A tyrosine on a short helical stretch, next to a run of β-strand residues, marked the site addressed by this nanobody. The target was a bacterial DUF3850 domain-containing protein, possibly represented here by just one domain. All structures and changes in binding described below were computed, and none was measured.

Target sequence: MKTHDLKIASQHFAPVYVGVKTAELRKNDRDYQVGDLLKLREFSDGEYTGHFVIREVTHVTDVGFVAEGYVLLSMIPMNLLEAA

Starting nanobody: QVQLVESGGGSVQAGGSLRLSCAASGRIFGLLAMAWFRQAPGKERENVAVINDDGGDTYYAESVKGRFTISRDNAKNTVYLQMNSLKPEDTAVYYCAAALIYPPDFTRPSIYDYWGQGTQVTVSS

Predicted structure:
């Protein structure tokens, strides 16, 4: 299990933490795997706000046919019973 | 599973100090936002202080600002609340809480996924 620290713009941050945005489109420069964690850190006006949300990757879709080198990361809230 | 255990509560005279500790189990402590809440008899649980995952961002309720300090030691899986200049109004059960998110509305109890059982703080006049 790896944890990926990623920037996320403020306009996308709230939809993720309320649970309506369940996927991230990212350049696959991190070798994302199912079971990895995404720590999405809110980034605004050139700095981190300190806010974050953690999600677990459940599926990695290669979208290179539309955006070369990109993947669509399906994500859910971390399983709290197994977070220990 | 993250388990949280508070300690350091007790009785003190007004003007005194106490330091609360919250020991956490589990490997994900360094990922979590941590908070202290308190609940006085007959009142709703209220946020006292919040600290983000690395300690770079902190928040204090207006009623405790300047008197209380939240801190964390991620190597020891522990969060602290230093309480100075205590007042009778600070009398409550104090709860440690942890969350997998740190959003703008981080003072709401519903944000927090894990809770300790609480430690009593009593401040006499």
């Amino acid at each position: 299990m790896k944890t990926h620290d990623l920037k996320i713009a403020s306009q996308h941050f709230a939809p993720v933490y309320v649970g309506v945005k369940t996927a991230e489109l990212r350049k696959n420069d991190r070798d994302y795997q199912v079971g990895d964690l995404l720590k999405l850190r809110e980034f605004s006006d050139g700095e981190y706000t300190g806010h974050f949300v953690i999600r677990e990757v459940t599926h990695v879709t290669d979208v290179g046919f539309v955006a070369e080198g990109y993947v669509l990361l399906s994500m859910i809230p971390m399983n709290l019973l197994e977070a220990a | 599973q993250v388990q949280l255990v508070e300690s350091g509560g007790g009785s003190v005279q007004a003007g005194g100090s106490l330091r609360l500790s919250c020991a956490a189990s589990g490997r994900i402590f360094g990922l979590l936002a941590m908070a202290w809440f308190r609940q006085a008899p007959g009142k709703e649980r209220e946020n006292v202080a919040v600290i983000n995952d690395d300690g770079g961002d902190t928040y204090y309720a207006e009623s405790v600002k300047g008197r209380f300090t939240i801190s964390r030691d991620n190597a020891k899986n522990t969060v602290y609340l230093q309480m100075n200049s205590l007042k009778p109004e600070d009398t409550a059960v104090y709860y440690c809480a942890a969350a997998l998110i740190y959003p703008p509305d981080f003072t709401r109890p519903s944000i927090y996924d894990y809770w300790g059982q609480g430690t009593q703080v009593t401040v006499s006049s």

Residues are numbered sequentially along each chain, without an antibody numbering scheme. In the starting model, the binder's CDR3 ran along a target strand, with binder Leu100 and Tyr102 forming backbone hydrogen bonds to target Ile54 and Phe52. Binder Pro103 and Pro104 lay against the tyrosine, target Tyr17. In CDR2, binder Asp53 formed salt bridges with target Lys39 and Arg41, while CDR1 reached target Lys39, Ile54 and Met78. Each trial made one replacement in the binder and was compared with the running best, initially this design.

The first trial, Pro103Tyr in CDR3, was predicted to weaken binding greatly. The proline had rested on target Tyr17, but with tyrosine in its place the binder could not be positioned reliably. The large ring may have had no room there.

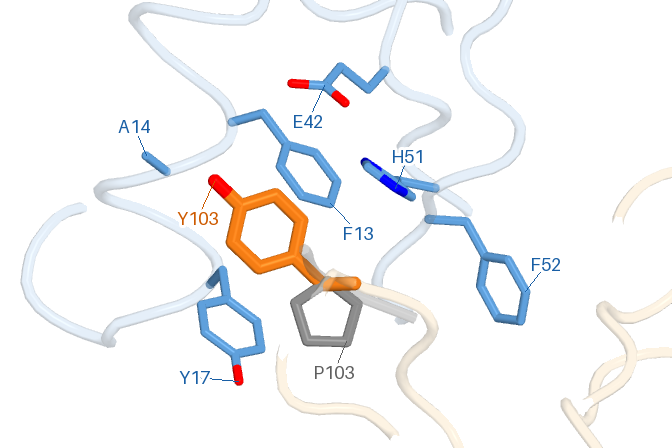
Pro103Tyr is shown near target Phe13, Tyr17 and His51, with the old side chain gray, the new one orange and target residues blue, as in all the close-ups. In every panel, a dashed line is a polar contact in that particular model; the description keeps to bonds found in a majority of the models.

Pro103Gly scored far above the starting design and became the running best. Proline's packing on target Tyr17 gave way to a hydrogen bond from the glycine backbone, and binder Asp105 began both to pack on that tyrosine and to hydrogen-bond with it. Glycine can adopt backbone angles closed to other residues, which probably let the loop settle around the ring.

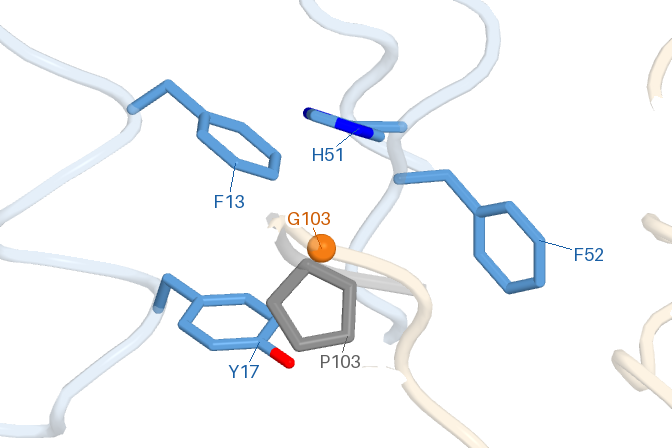
Pro103Gly is shown with target Phe13, Tyr17, His51 and Phe52.

With Asp53Gln in CDR2, predicted affinity was much lower. The aspartate had paired with target Lys39 and Arg41 and packed against Lys39 and Phe52, whereas the variant yielded no dependable binding arrangement. Glutamine is longer and neutral, so the loss of a negative charge facing these basic residues was a likely cause.

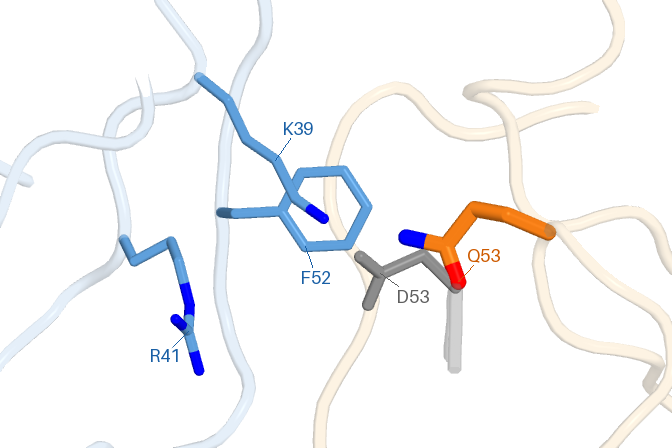
Asp53Gln is shown with target Lys39, Arg41 and Phe52.

Asp113Asn, late in CDR3, had essentially no predicted effect and was not kept. In the running best, the aspartate made no consistent contact with the target, while the asparagine lay against target Leu80. Neither the charge nor the added contact seemed to matter much.

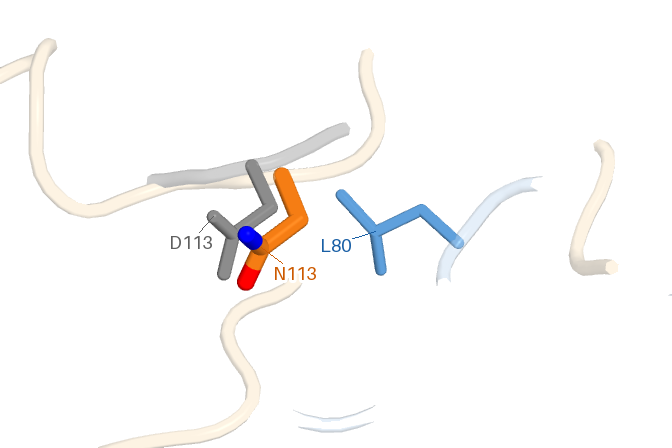
Asp113Asn is shown beside target Leu80.

Ile101Val in CDR3 scored level with the running best, so isoleucine stayed. Both residues packed on target Tyr17 and Val53, suggesting that this contact could do without isoleucine's extra carbon.

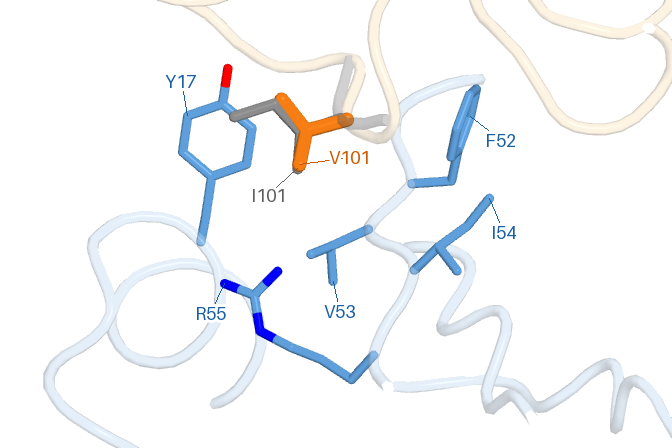
Ile101Val is shown with target Tyr17, Val53 and neighboring strand residues.

In CDR1, Ile28Met left predicted affinity about where it was and was set aside. Methionine leaned on target Met78 as isoleucine had, one greasy side chain standing in for another. Elsewhere, binder Asn52 gained a hydrogen bond to the backbone of target Gly50, with no evident benefit.

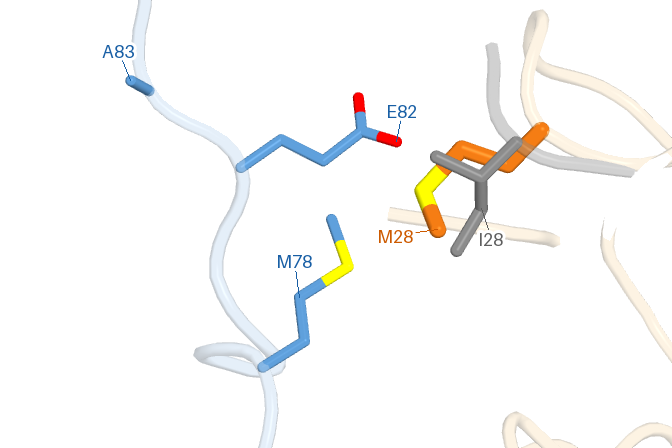
Ile28Met is shown with target Met78, Glu82 and Ala83.

The predicted effect of Asp105Pro in CDR3 was strongly negative. The aspartate had packed on target Tyr17 and hydrogen-bonded to it, but proline offered only a backbone hydrogen bond. Binder Leu31 also lost its packing on target Ile54. Removing the polar side chain, stiffening the loop, or both could have spoiled the fit around the tyrosine.

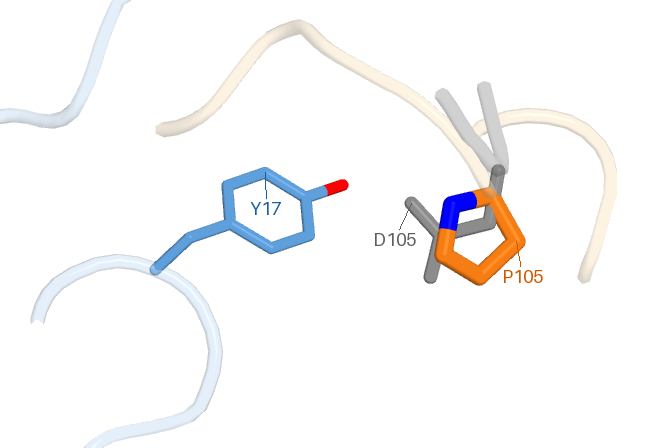
Asp105Pro is shown beside target Tyr17.

Ile101Arg made no appreciable difference to predicted binding and was not adopted. Arginine kept the packing on target Tyr17 and Val53, presumably through its aliphatic stem, and added a hydrogen bond to the Tyr17 backbone. Binder Leu31 meanwhile lost contact with target Ile54, so a gain and a loss may have cancelled.

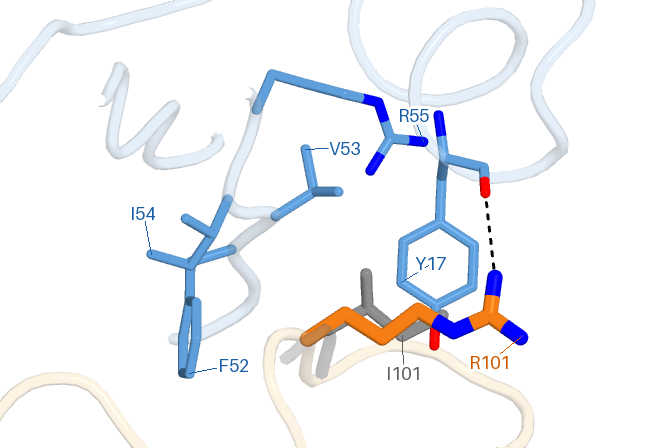
Ile101Arg is shown with target Tyr17, Val53 and Arg55.

Gly30Ser in CDR1 scored about the same as the running best, which stood. Glycine and serine alike only grazed target Lys39, and the new hydroxyl found no steady partner on the target.

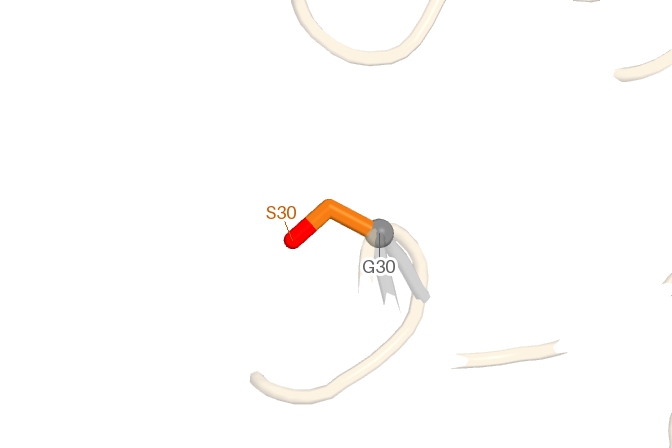
Gly30Ser is shown with no target residue near enough to be drawn.

Tyr102Trp in CDR3 was predicted to impair binding severely. Tryptophan preserved the backbone pairing with target Phe52 and the packing on His51 and Phe52, but it lacked tyrosine's contact with target Gly50. Binder Asp53 also stopped packing on target Lys39. The broader indole apparently fitted this end of the strand less well than the phenol ring.

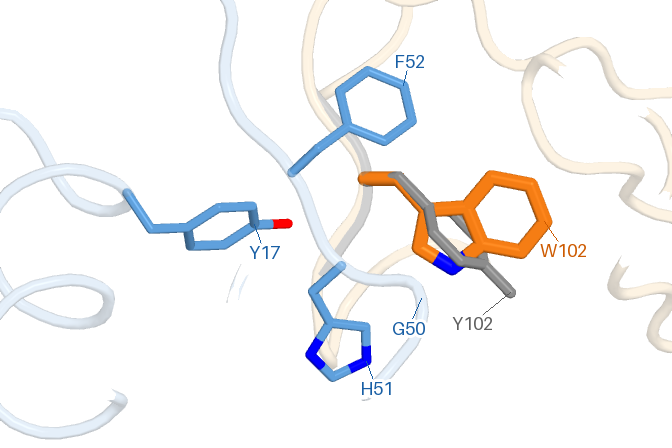
Tyr102Trp is shown with target Gly50, His51 and Phe52.

Predicted affinity was lower with Leu31Phe in CDR1. Phenylalanine still packed on target Ile54, but the backbone hydrogen bond from this position to target Lys39 disappeared, perhaps because the ring displaced the loop. A new hydrogen bond between binder Asn52 and the backbone of target Gly50 did not compensate.

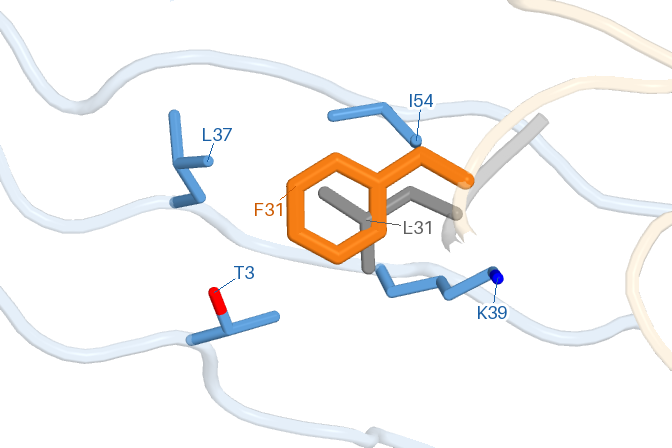
Leu31Phe is shown with target Thr3, Leu37, Lys39 and Ile54.

Gly103Leu scored far below the running best. Where the glycine backbone had hydrogen-bonded to target Tyr17, leucine left the complex without a trustworthy model. As with tyrosine earlier, a sizeable side chain seemed not to fit this turn.

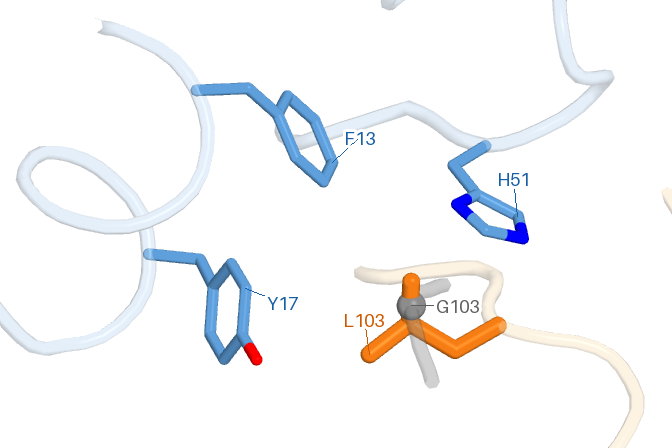
Gly103Leu is shown with target Phe13, Tyr17 and His51.

For Ile101Leu, the predicted effect was negative. Leucine touched target Tyr17 and Val53 just as isoleucine had, although binder Leu31 lost its backbone hydrogen bond to target Lys39. The contacts did not clearly explain why this isomer fared worse when both valine and arginine had been tolerated.

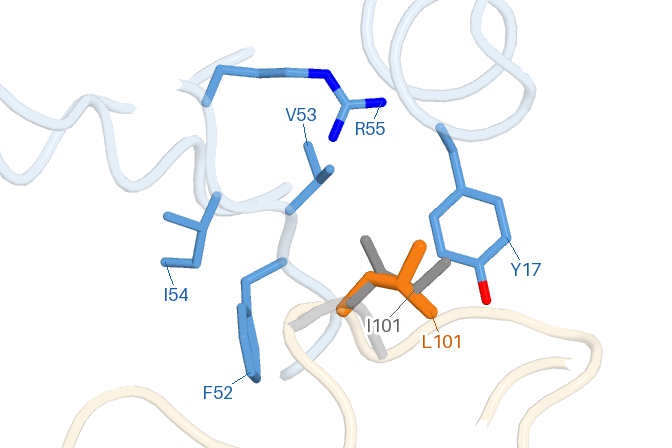
Ile101Leu is shown with target Tyr17, Val53 and Ile54.

Asn52Asp in CDR2 was predicted to weaken binding. The asparagine had only brushed target Gly50, and the aspartate held no consistent contact. In addition, binder Ala33 came away from target Phe52, and binder Asp53 no longer packed on target Lys39. A second negative charge directly beside Asp53 may have unsettled the loop.

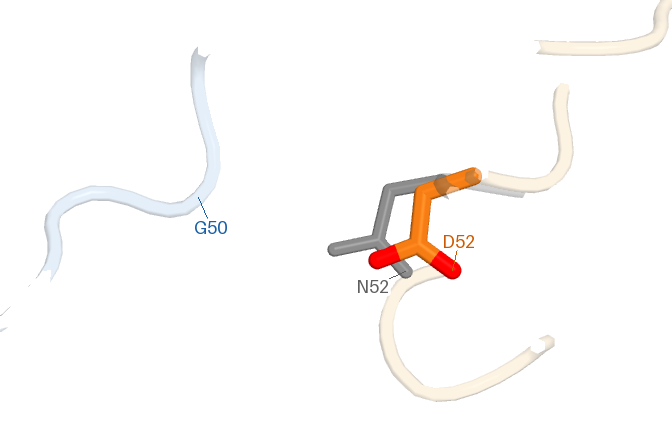
Asn52Asp is shown near target Gly50.

Gly103Asn brought a much lower predicted affinity. No reliable arrangement emerged to replace the one in which glycine bonded to target Tyr17. Asparagine is polar and can often substitute for glycine in turns, so its failure alongside leucine and tyrosine pointed to a lack of space or a need for glycine's particular flexibility.

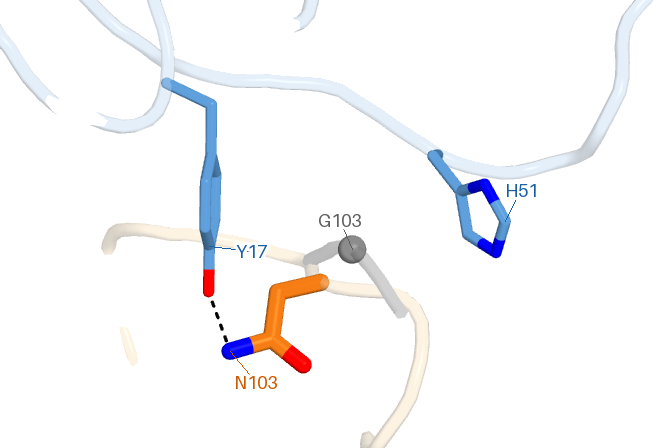
Gly103Asn is shown with target Tyr17 and His51.

Leu100Tyr in CDR3 was predicted to improve binding, and it joined Pro103Gly in the running best. Tyrosine retained the backbone pairing with target Ile54 and the packing on Met78, while trading contact with Leu80 for packing on Ile54. Binder Tyr114 gained a hydrogen bond to target Glu82. The improvement came despite the loss of binder Leu31's hydrogen bond to target Lys39, Ala33's packing on target Phe52 and Asp53's packing on Lys39. The flat ring plausibly covered the hydrophobic patch of Ile54 and Met78 well enough to outweigh those losses.

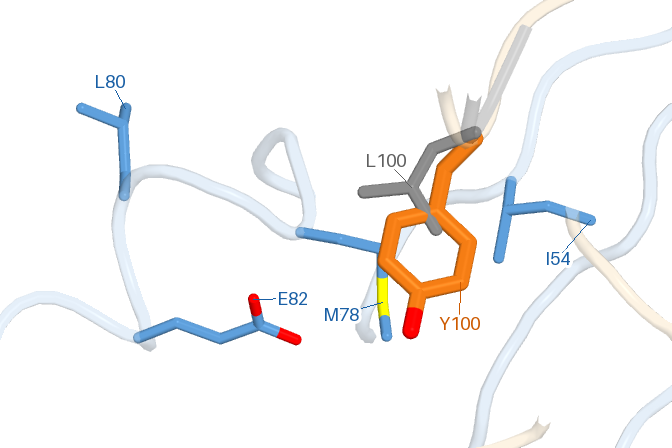
Leu100Tyr is shown with target Ile54, Met78, Leu80 and Glu82.

Tyr102Trp, now made alongside Tyr100, scored below the running best. Tryptophan again kept its contacts with target His51 and Phe52 and missed Gly50. This time the penalty was less severe and no other contact was lost, which supported the inference that the local fit of the ring mattered.

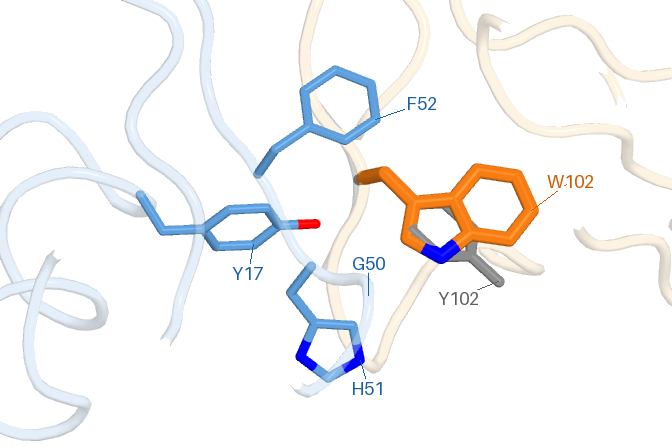
Tyr102Trp is shown in the Tyr100 design with target Tyr17, Gly50, His51 and Phe52.

The predicted effect of Ile111Met in CDR3 was negligible, and isoleucine was retained. Either side chain sat at the very edge of contact with target Tyr17. Binder Pro104 gained packing on that tyrosine, without a discernible advantage.

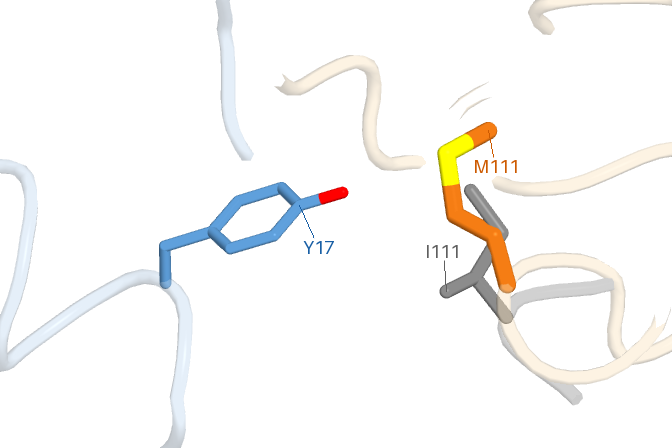
Ile111Met is shown near target Tyr17.

Arg27Asn in CDR1 was predicted to impair binding greatly. The arginine had scarcely reached target Met1, yet the variant could not be placed on the target with confidence. So slight a contact did not explain the result, though arginine might have supported the loop's shape or supplied a useful positive charge.

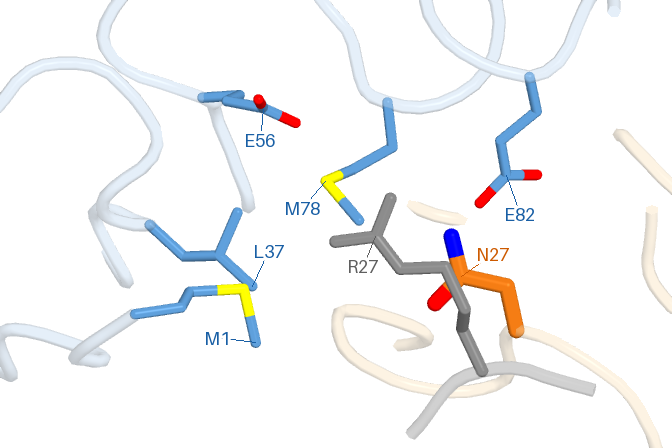
Arg27Asn is laid onto the earlier design's pose, with target Met1, Leu37, Glu56, Met78 and Glu82.

The best design overall carried Leu100Tyr/Pro103Gly. Its interface was modelled with confidence, and its predicted affinity was far higher than that of the starting nanobody.

Final sequence: QVQLVESGGGSVQAGGSLRLSCAASGRIFGLLAMAWFRQAPGKERENVAVINDDGGDTYYAESVKGRFTISRDNAKNTVYLQMNSLKPEDTAVYYCAAAYIYGPDFTRPSIYDYWGQGTQVTVSS

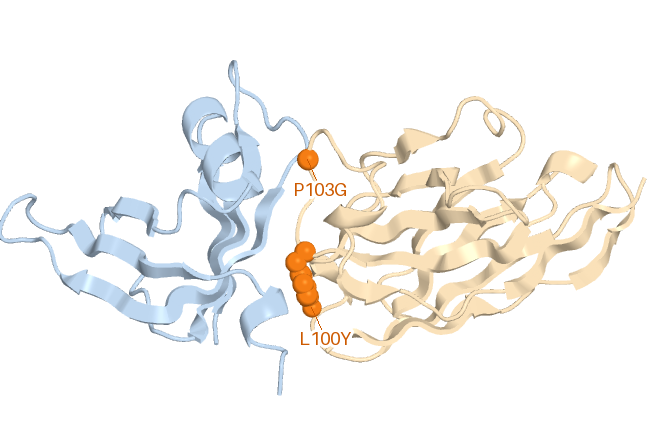
The whole final complex is shown with the target pale blue, the binder pale orange and the side chains that differ from the start as orange spheres.

The predictions favored a binder whose CDR3 paired with the target strand at Phe52 and Ile54 and then turned closely around target Tyr17. Along the strand, they preferred tyrosine at binder position 100, covering target Ile54 and Met78, and tyrosine at 102, lying against target Gly50, His51 and Phe52. Between these, isoleucine, valine or arginine could supply the packing on target Tyr17 and Val53. The turn did best with glycine at 103 and aspartate at 105, both hydrogen-bonded to the tyrosine. Outside CDR3, the models favored an acidic residue at binder position 53 facing target Lys39, a neutral asparagine at 52, leucine at 31 against target Ile54, and arginine at 27. Binder positions 28, 30, 111 and 113 each tolerated the one conservative replacement tried.

The predictions argued most strongly against a larger side chain at binder position 103, proline at 105, tryptophan at 102, and neutral amides in place of Asp53 or Arg27. They also disfavored phenylalanine at 31, aspartate at 52 and leucine at 101.